# Fitting a helical minibinder to a cAMP-binding domain

How can a small protein cover a greasy surface that is interrupted by charges and exposed backbone? Burying hydrocarbon is generally favorable, but any polar group buried along with it gives up water and needs a new partner. This site poses that problem. The target is a Bacteroidota cAMP-binding domain of the kind found in CRP or the regulatory subunits of cAMP-dependent protein kinases, and the binder has 67 residues in three helices.

Target sequence: MNYNNLTICPLFKDMNKEEHDQFLQRNVKAVINYKKGETVVRQGEVINYMYLLVKGIVRTQMITQEGNAVEIEMLEAVMPLAPAFIFANNNKYPVDVITMEPCTFLKIPKSDWLNEMIHNEKLMINFLTLNSNLAVFLSMKLQMISLKSLKYKLAIFLLEKTTPEKNYFILKRTRTQLAEYFGVQRPSLARTIKEFENEGIIKTDGRIITILDRNKLTRI

Starting binder: RDFFSLSDDRFRAYVYAFEQLYNLTQRAQNGTISKERFRRAIVRLSRVLGPESLEEFEELEDYLFGR

In silico complex, binder last:
């Protein structure tokens, strides 16, 4: 009744009306309602349920090491809570989930959720696809973060090879060997070196690398 | 190296923040989130992932919503 059109959520892609209605009927006992401002789950709590937000809006937050609450995102129905963590070996909620208005969830026991997937290939494939796509997405974003880390690694390397009094050195490694040394692809290294040149930080002449602005290099 | 030296709680928070970014990206591709709401979300996510990530997320925003 508060959960029409589950197919907005990718987990329920390609479910017809009958499958949709039967899923809701089998899980009618899992329906749980929250008022505004209630905590659904707490960061660090062991995940024993598949929580599906079917009506309303929640906010999520993380408590930092300093003890501060940092709001991460608002979730709108229809949305599972932390689906990537449900079957992880260290299966704990990464965030607090707090309602921003009256909300309805399906609070499905983990074993019942597994049974739903075992008996509906569409649901199983959709869950696998969601987590697989997240893994691919995360891999691509980690590569982007590695490029920023590469600027730092290159800066340290250049600083170690020079002093304020001797602002140049001869690079003994090839571009390929240096990329391998930093654990990155050769095009990533080439792009970073070009960025340092364009910013006026270094000049390259064959294997000779000259530091043009040491202060910029130290601030990276 | 620096990323993987984080505490288990921080690493889990990073994974979760990327999960939210992925969800937002899907909603943008499906037309189910406005550019303004997407912008506010990536600002919040950058507070977890580090302020340098905001520039990258703004590039993603430009790609997803076009010029």
């Amino acid at each position: 009744m508060n959960y029409n059109n589950l197919t907005i959520c990718p987990l329920f892609k390609d479910m017809n009306k009958e499958e949709h209605d039967q899923f809701l009927q089998r899980n009618v006992k899992a329906v749980i309602n929250y008022k505004k401002g209630e905590t659904v789950v707490r960061q660090g709590e062991v995940i024993n349920y598949m929580y599906l937000l079917v009506k309303g809006i929640v906010r999520t937050q993380m408590i930092t090491q300093e003890g501060n609450a940092v709001e991460i995102e608002m979730l709108e129905a229809v949305m599972p809570l932390a689906p990537a963590f449900i079957f992880a070996n260290n299966n704990k909620y990464p965030v607090d989930v707090i309602t921003m208005e009256p909300c309805t969830f399906l609070k499905i026991p983990k074993s019942d959720w597994l049974n739903e997937m075992i008996h509906n290939e569409k649901l199983m494939i959709n869950f696998l696809t969601l987590n697989s796509n997240l893994a691919v997405f995360l891999s691509m974003k980690l590569q982007m973060i590695s490029l920023k880390s590469l600027k730092y690694k290159l800066a340290i390397f250049l600083l170690e090879k020079t002093t304020p009094e001797k602002n140049y050195f001869i690079l003994k490694r090839t571009r390929t060997q240096l990329a391998e040394y930093f654990g990155v692809q050769r095009p990533s290294l080439a792009r970073t070196i070009k960025e340092f040149e364009n910013e006026g930080i270094i000049k390259t002449d064959g294997r000779i690398i000259t530091i043009l602005d040491r202060n910029k290099l130290t601030r990276i | 190296r620096d990323f993987f030296s984080l505490s288990d709680d921080r690493f889990r928070a990073y994974v979760y923040a990327f999960e939210q970014l992925y969800n937002l990206t899907q909603r943008a591709q499906n037309g189910t989130i406005s550019k303004e709401r997407f912008r506010r979300a990536i600002v919040r996510l950058s507070r977890v992932l580090g302020p340098e990530s905001l520039e990258e997320f703004e590039e993603l925003e430009d790609y997803l919503f076009g010029r």

Every structure here is modelled, and every verdict on binding is a prediction from those models, not a measurement. In each round, a script makes replacements in the incumbent, the best binder so far.

## The first helix and its neighbors

Problem 1. What does Y16F, which removes a hydroxyl from the binder's first helix, do?

Solution. It is predicted to boost binding and becomes the incumbent. Both rings sit among target T60, I72, A82, F85, P94 and V95, a largely nonpolar pocket where a hydroxyl may be costly to bury. Elsewhere, binder F3 reaches target I145, and binder R12 gains hydrogen bonds to the backbone of target N90 and K92.

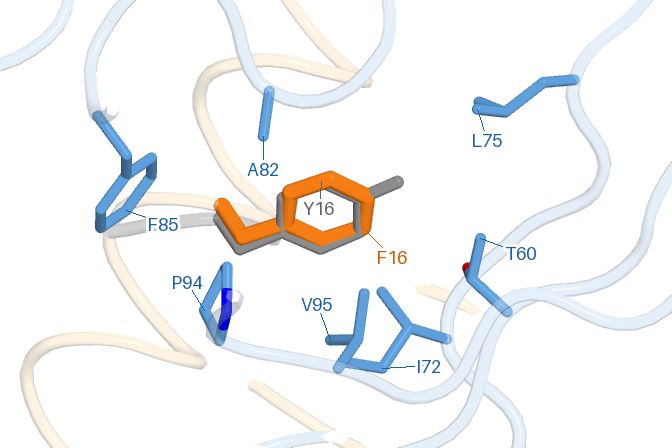
Y16F among target T60, I72, F85 and P94, with the old side chain gray, the new one orange and target residues blue. These views use one predicted model apiece and draw its polar contacts as dashes; the text counts only contacts that most of the models share.

Problem 2. How do F18Q, L45W and E56S fare together?

Solution. They rank far worse, and the model cannot place the binder reliably. In the incumbent, F18 lies against target L138, K141, L142 and I145, L45 touches target I72, and E56 forms salt bridges with target K141 and K148. Added polarity, extra bulk or lost charge could each be responsible.

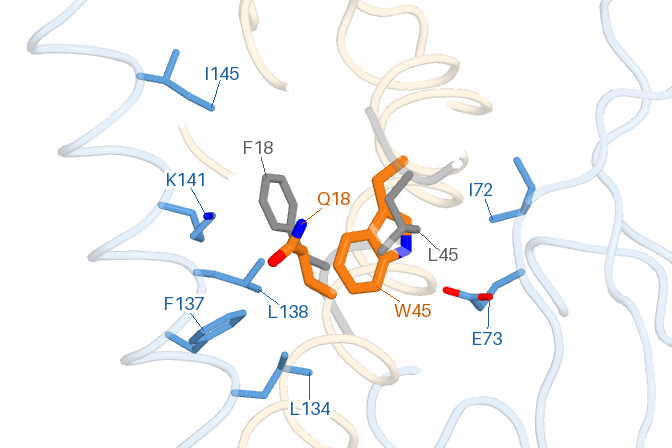
F18Q and L45W with target I72, L138, K141 and I145.

Problem 3. What follows from R10E, R12Y and Q20N in the first helix?

Solution. Computed binding goes down. Binder Y12 still touches target F85 and hydrogen-bonds to N90, but loses arginine's hold on target K92. Binder E10 only grazes target M62, while N20 keeps glutamine's contacts with target E73 and L75. Contacts also fade elsewhere, so the cause is hard to assign.

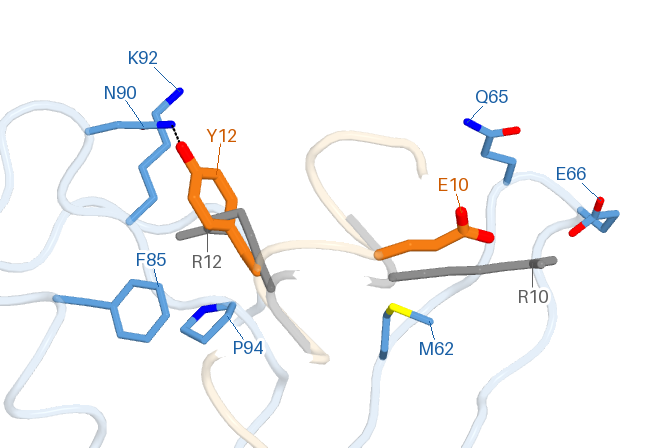
R12Y and R10E near target M62, F85, N90 and K92.

Problem 4. What happens with F18L alone?

Solution. The prediction is essentially unchanged, and the incumbent stays. Leucine keeps contact with target L138 and K141 but lets go of L142 and I145. A smaller hydrophobe apparently serves about as well as the ring.

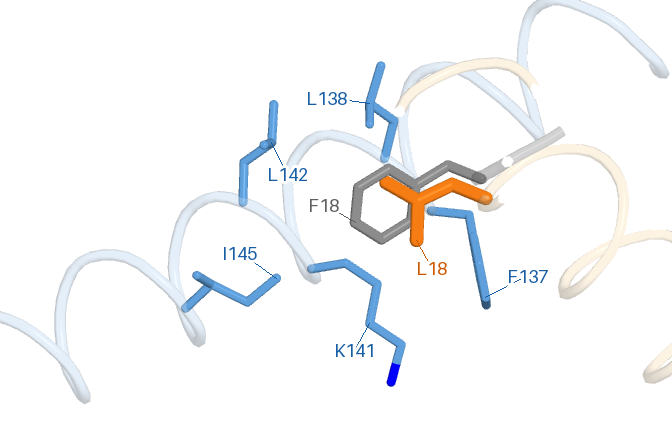
F18L beside target L138, K141, L142 and I145.

Problem 5. How does the binder respond to V15M, R27M and E52S?

Solution. The predicted effect is negative. Binder R27 had a salt bridge to target E76 and hydrogen bonds to the backbone of E76 and A77, none of which methionine can reproduce. Binder M15 keeps target L138 but loses F85. Either loss might outweigh the new backbone hydrogen bond between binder S52 and target K148.

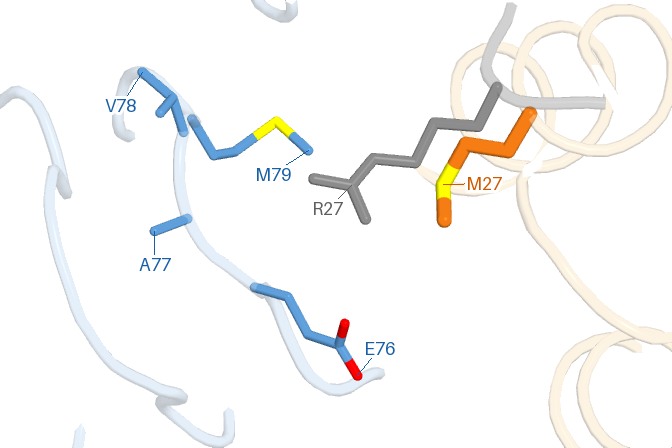
R27M beside target E76, A77, V78 and M79.

## Along the backbone of the first helix

Problem 6. What does D9P do near the start of the helix?

Solution. It ranks about the same and is not kept. The aspartate had no stable partner, and proline merely brushes target Q43 and M62, although binder F3 and D8 lose contacts. A helix's first turn often tolerates proline, because its backbone amides need no helical partner.

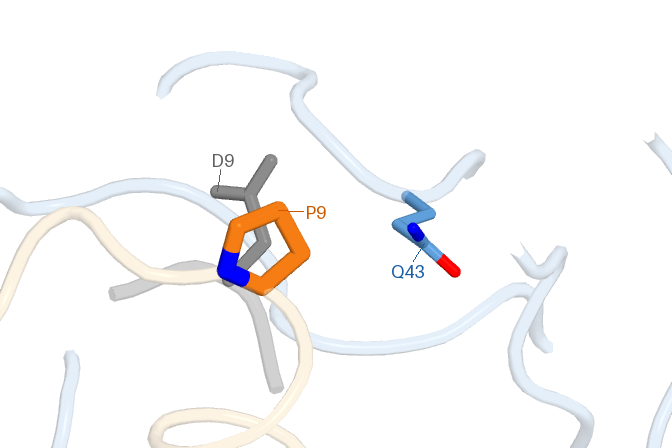
D9P near target Q43.

Problem 7. And L24P, farther along the same helix?

Solution. It is predicted to diminish binding sharply, leaving no trustworthy model of the complex. Leucine had rested against target E73. Proline lacks the amide hydrogen needed within a helix, so it probably distorts the segment that carries much of the interface.

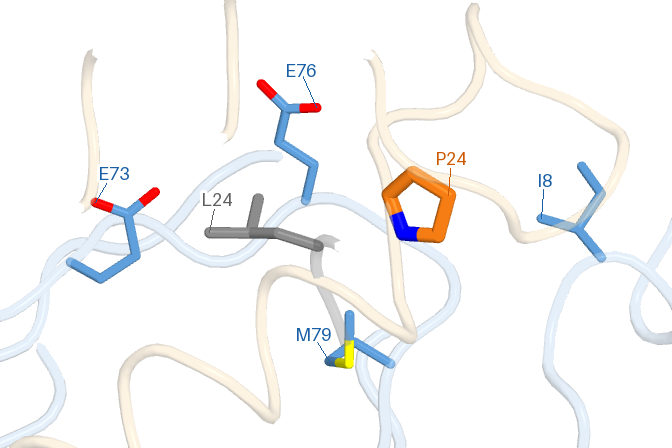
L24P, laid onto the earlier design's pose, near target I8, E73, E76 and M79.

## The first helix's contact face

Problem 8. What comes of combining R10E, F18L and N23Q?

Solution. Computed binding goes up, and all three enter the incumbent. Binder E10 now rests on target M62, Q23 keeps asparagine's contact with target M79, and L18 touches target L138 and K141. Binder S53 also gains a hydrogen bond to target K141. Since F18L alone was neutral, the gain presumably involves the other replacements, but neither is isolated.

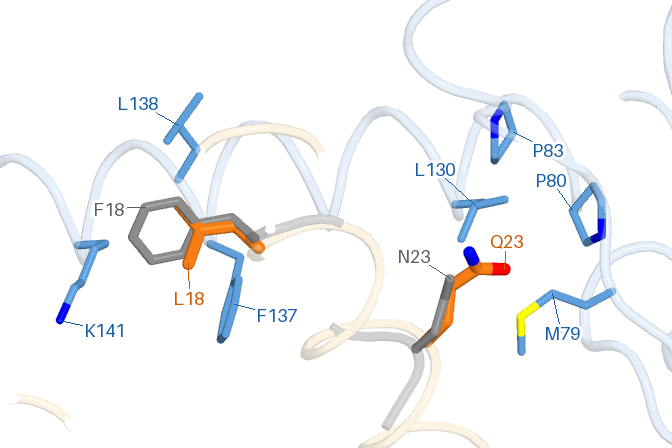
F18L and N23Q with target M79, P80, L138 and K141.

Problem 9. Where do V15L, Q20I and Y22V take the design?

Solution. The trio ranks better and is carried forward. Binder L15 adds target L134 to its contact with F85, and I20 adds target M79 to E73 and L75. Binder V22 gives up tyrosine's hydrogen bond to target N133 and contact with L130, but picks up L134. Aliphatic side chains plausibly fit this nonpolar stretch more closely, though the credit is shared.

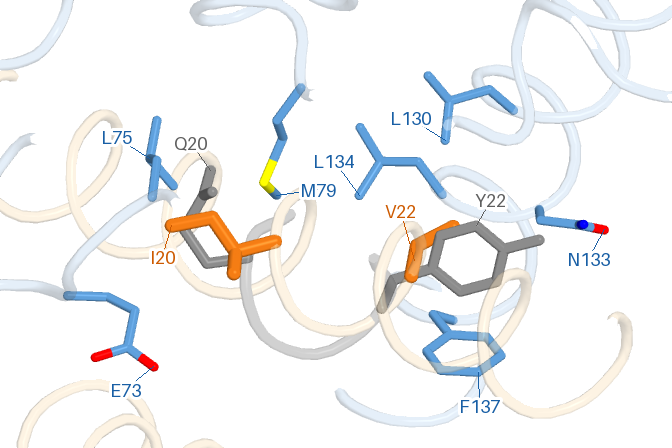
Y22V and Q20I with target L75, M79, N133 and L134.

Problem 10. What about R12G in the first helix, with R40A and A41S in the second?

Solution. Computed binding holds about level, so the incumbent stands. Glycine forfeits arginine's hydrogen bonds to the backbone of target N90 and K92. Binder S41 gains one to target E73, and position 40 has no lasting contact either way. The arginine's bonds may be dispensable, or the serine may compensate.

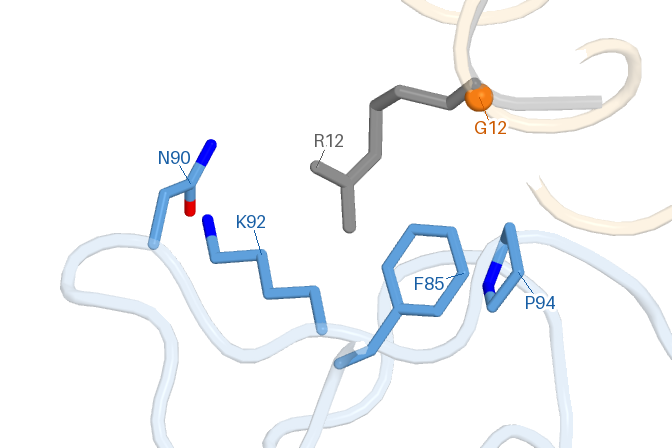
R12G near target F85, N90, K92 and P94.

Problem 11. How do F3H, R12N, F16N and L45R perform as a set?

Solution. The predicted effect is strongly negative. Of the pocket that phenylalanine filled, binder N16 touches only target P94. Binder H3 loses target L142 and I145, and N12 keeps target F85 without the backbone hydrogen bonds. A new salt bridge from binder R45 to target E73 does not rescue the set, which probably suffers from lost hydrophobic burial.

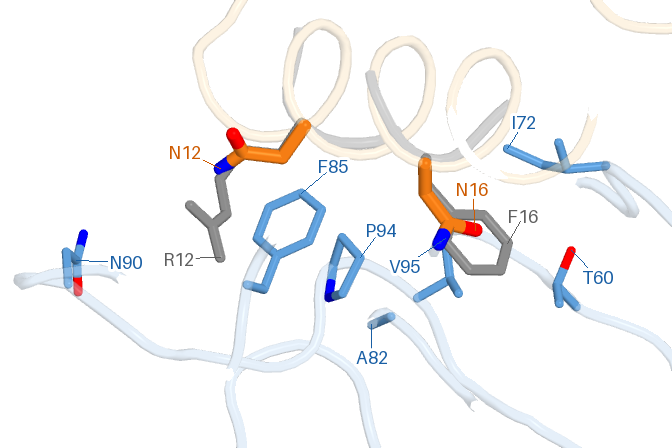
F16N and R12N with target I72, F85, N90 and P94.

Problem 12. What results from R12I, Q23A and L49K?

Solution. This variant ranks far worse. Binder Q23 had come to span target M79, P80 and L130, whereas alanine reaches only M79. Binder I12 trades target F85 and the backbone hydrogen bonds for P94. Binder K49 has no persistent target contact, but replacing a barely exposed-to-target leucine with a charge might disturb the binder's own fold. These contacts do not settle why the drop is so large.

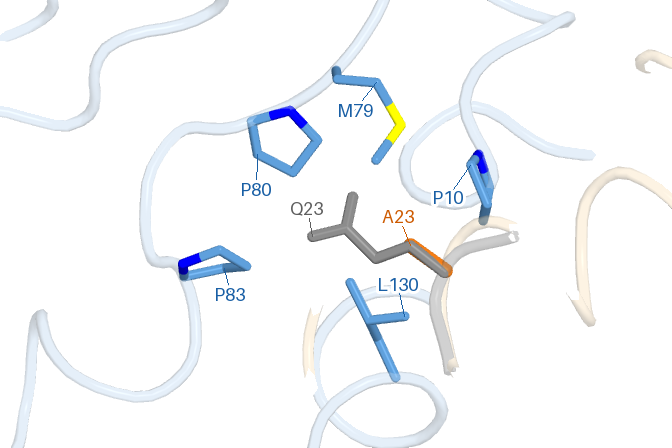
Q23A near target M79, P80 and L130.

Problem 13. What is the effect of S7A, E19N and V22I?

Solution. They are predicted to diminish binding. Binder E19 lay along target A82, P83, A84 and L134 and hydrogen-bonded to the A84 backbone; the shorter asparagine touches only P83. That lost reach is a likely cause, although binder I22 also loses target N133. Position 7 skims target Q65 as before.

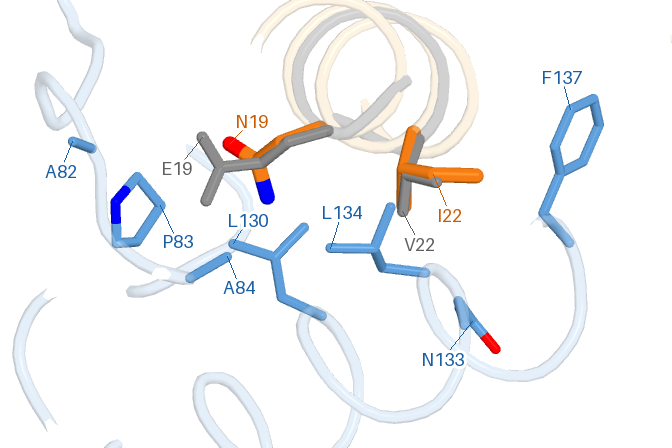
E19N and V22I with target P83, A84, L134 and F137.

Problem 14. How does F16N fare alongside L49F and E52I?

Solution. Computed binding goes down steeply. Binder N16 again retains only target P94, while F49 and I52 just brush target I72 and K141, respectively. Two large drops with different companions implicate the emptied pocket, though F16N is never tested alone.

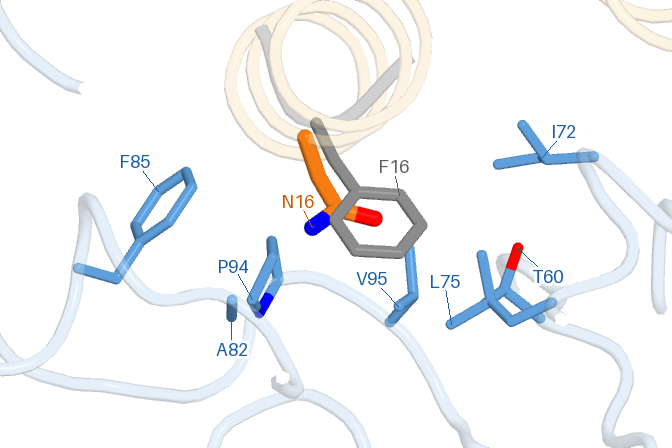
F16N among target T60, I72, F85, P94 and V95.

## The ends of the helices

Problem 15. What happens when R12G comes with Q26M, N30M and R47K?

Solution. The predicted effect is positive, and all four join the incumbent. Binder M26 loses a hydrogen bond to target N133 but adds T129 to its contacts with P10 and L130. Binder M30 adds target P10 to K13. Binder G12 scarcely meets the target, and K47 has no stable contact. Flexible methionines covering this nonpolar edge offer a plausible explanation, but not an isolated one.

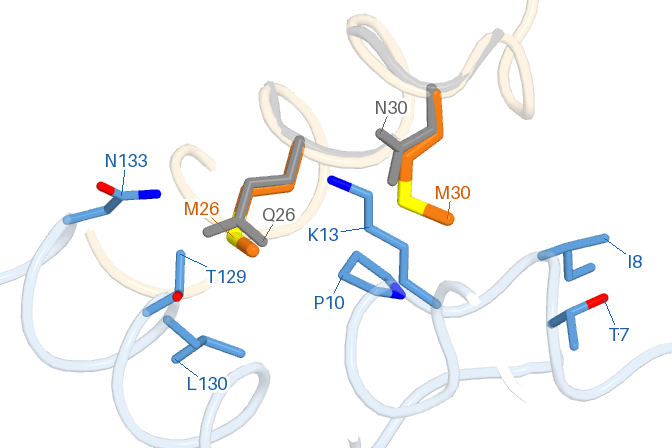
Q26M and N30M with target P10, K13, T129 and L130.

Problem 16. What do D9P, V48A and E55P do together?

Solution. They rank worse and are discarded. Binder P9 settles on target M62, A48 still touches target I72, and position 55 stays clear of the target. The contacts explain little. D9P was neutral in an earlier incumbent, so the smaller alanine or the proline in the third helix may be at fault.

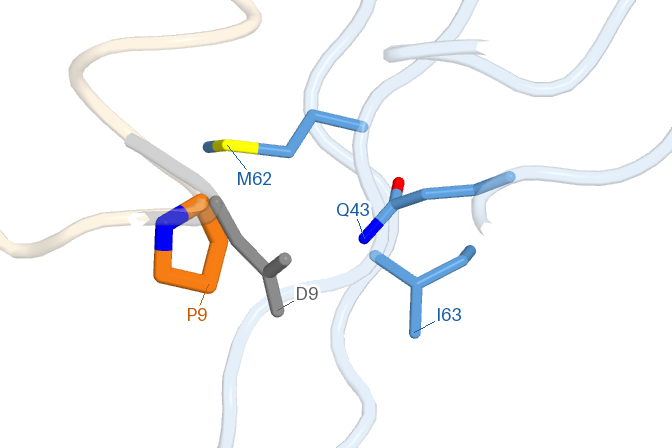
D9P near target Q43, M62 and I63.

## What this target wants

The best design overall comes from round 15 and ranks far better than the start, with a confidently predicted interface.

Final binder: RDFFSLSDDEFGAYLFALEILVQLTMRAQMGTISKERFRRAIVRLSKVLGPESLEEFEELEDYLFGR

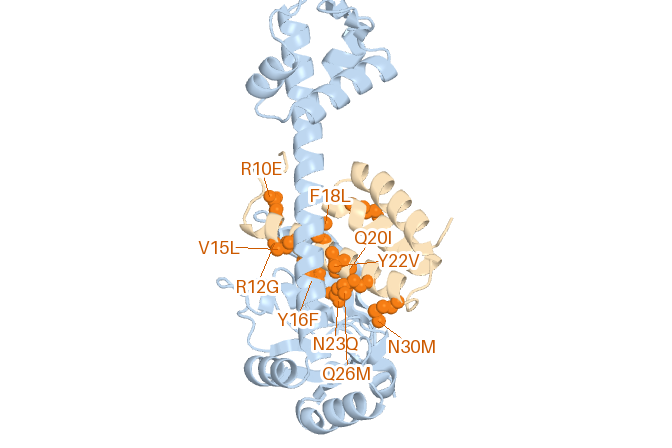
The final complex, with the target pale blue, the binder pale orange and side chains that differ from the start as orange spheres.

The predictions favor an unbroken first helix with a largely hydrophobic face. The clearest preference is for phenylalanine at binder position 16, in the pocket around target I72, F85 and P94. Aliphatic residues at binder positions 15, 18, 20 and 22 cover target F85, L138, M79, L134 and F137, and methionines at 26 and 30 extend the interface to target P10. Most of these arrived in groups, so their individual worth is uncertain.

Among polar residues, the models favor reach: binder E19 to the backbone of target A84, and Q23 across target M79, P80 and L130. Around the rim, binder R37 and R44 pair with target E76 and E73, and binder E52 and E56 with target K148 and K141.

The predictions argue against proline in the middle of the first helix and, less directly, against a small polar residue at 16, shorter side chains at 19 and 23, and polar substitutes for hydrophobes at the interface.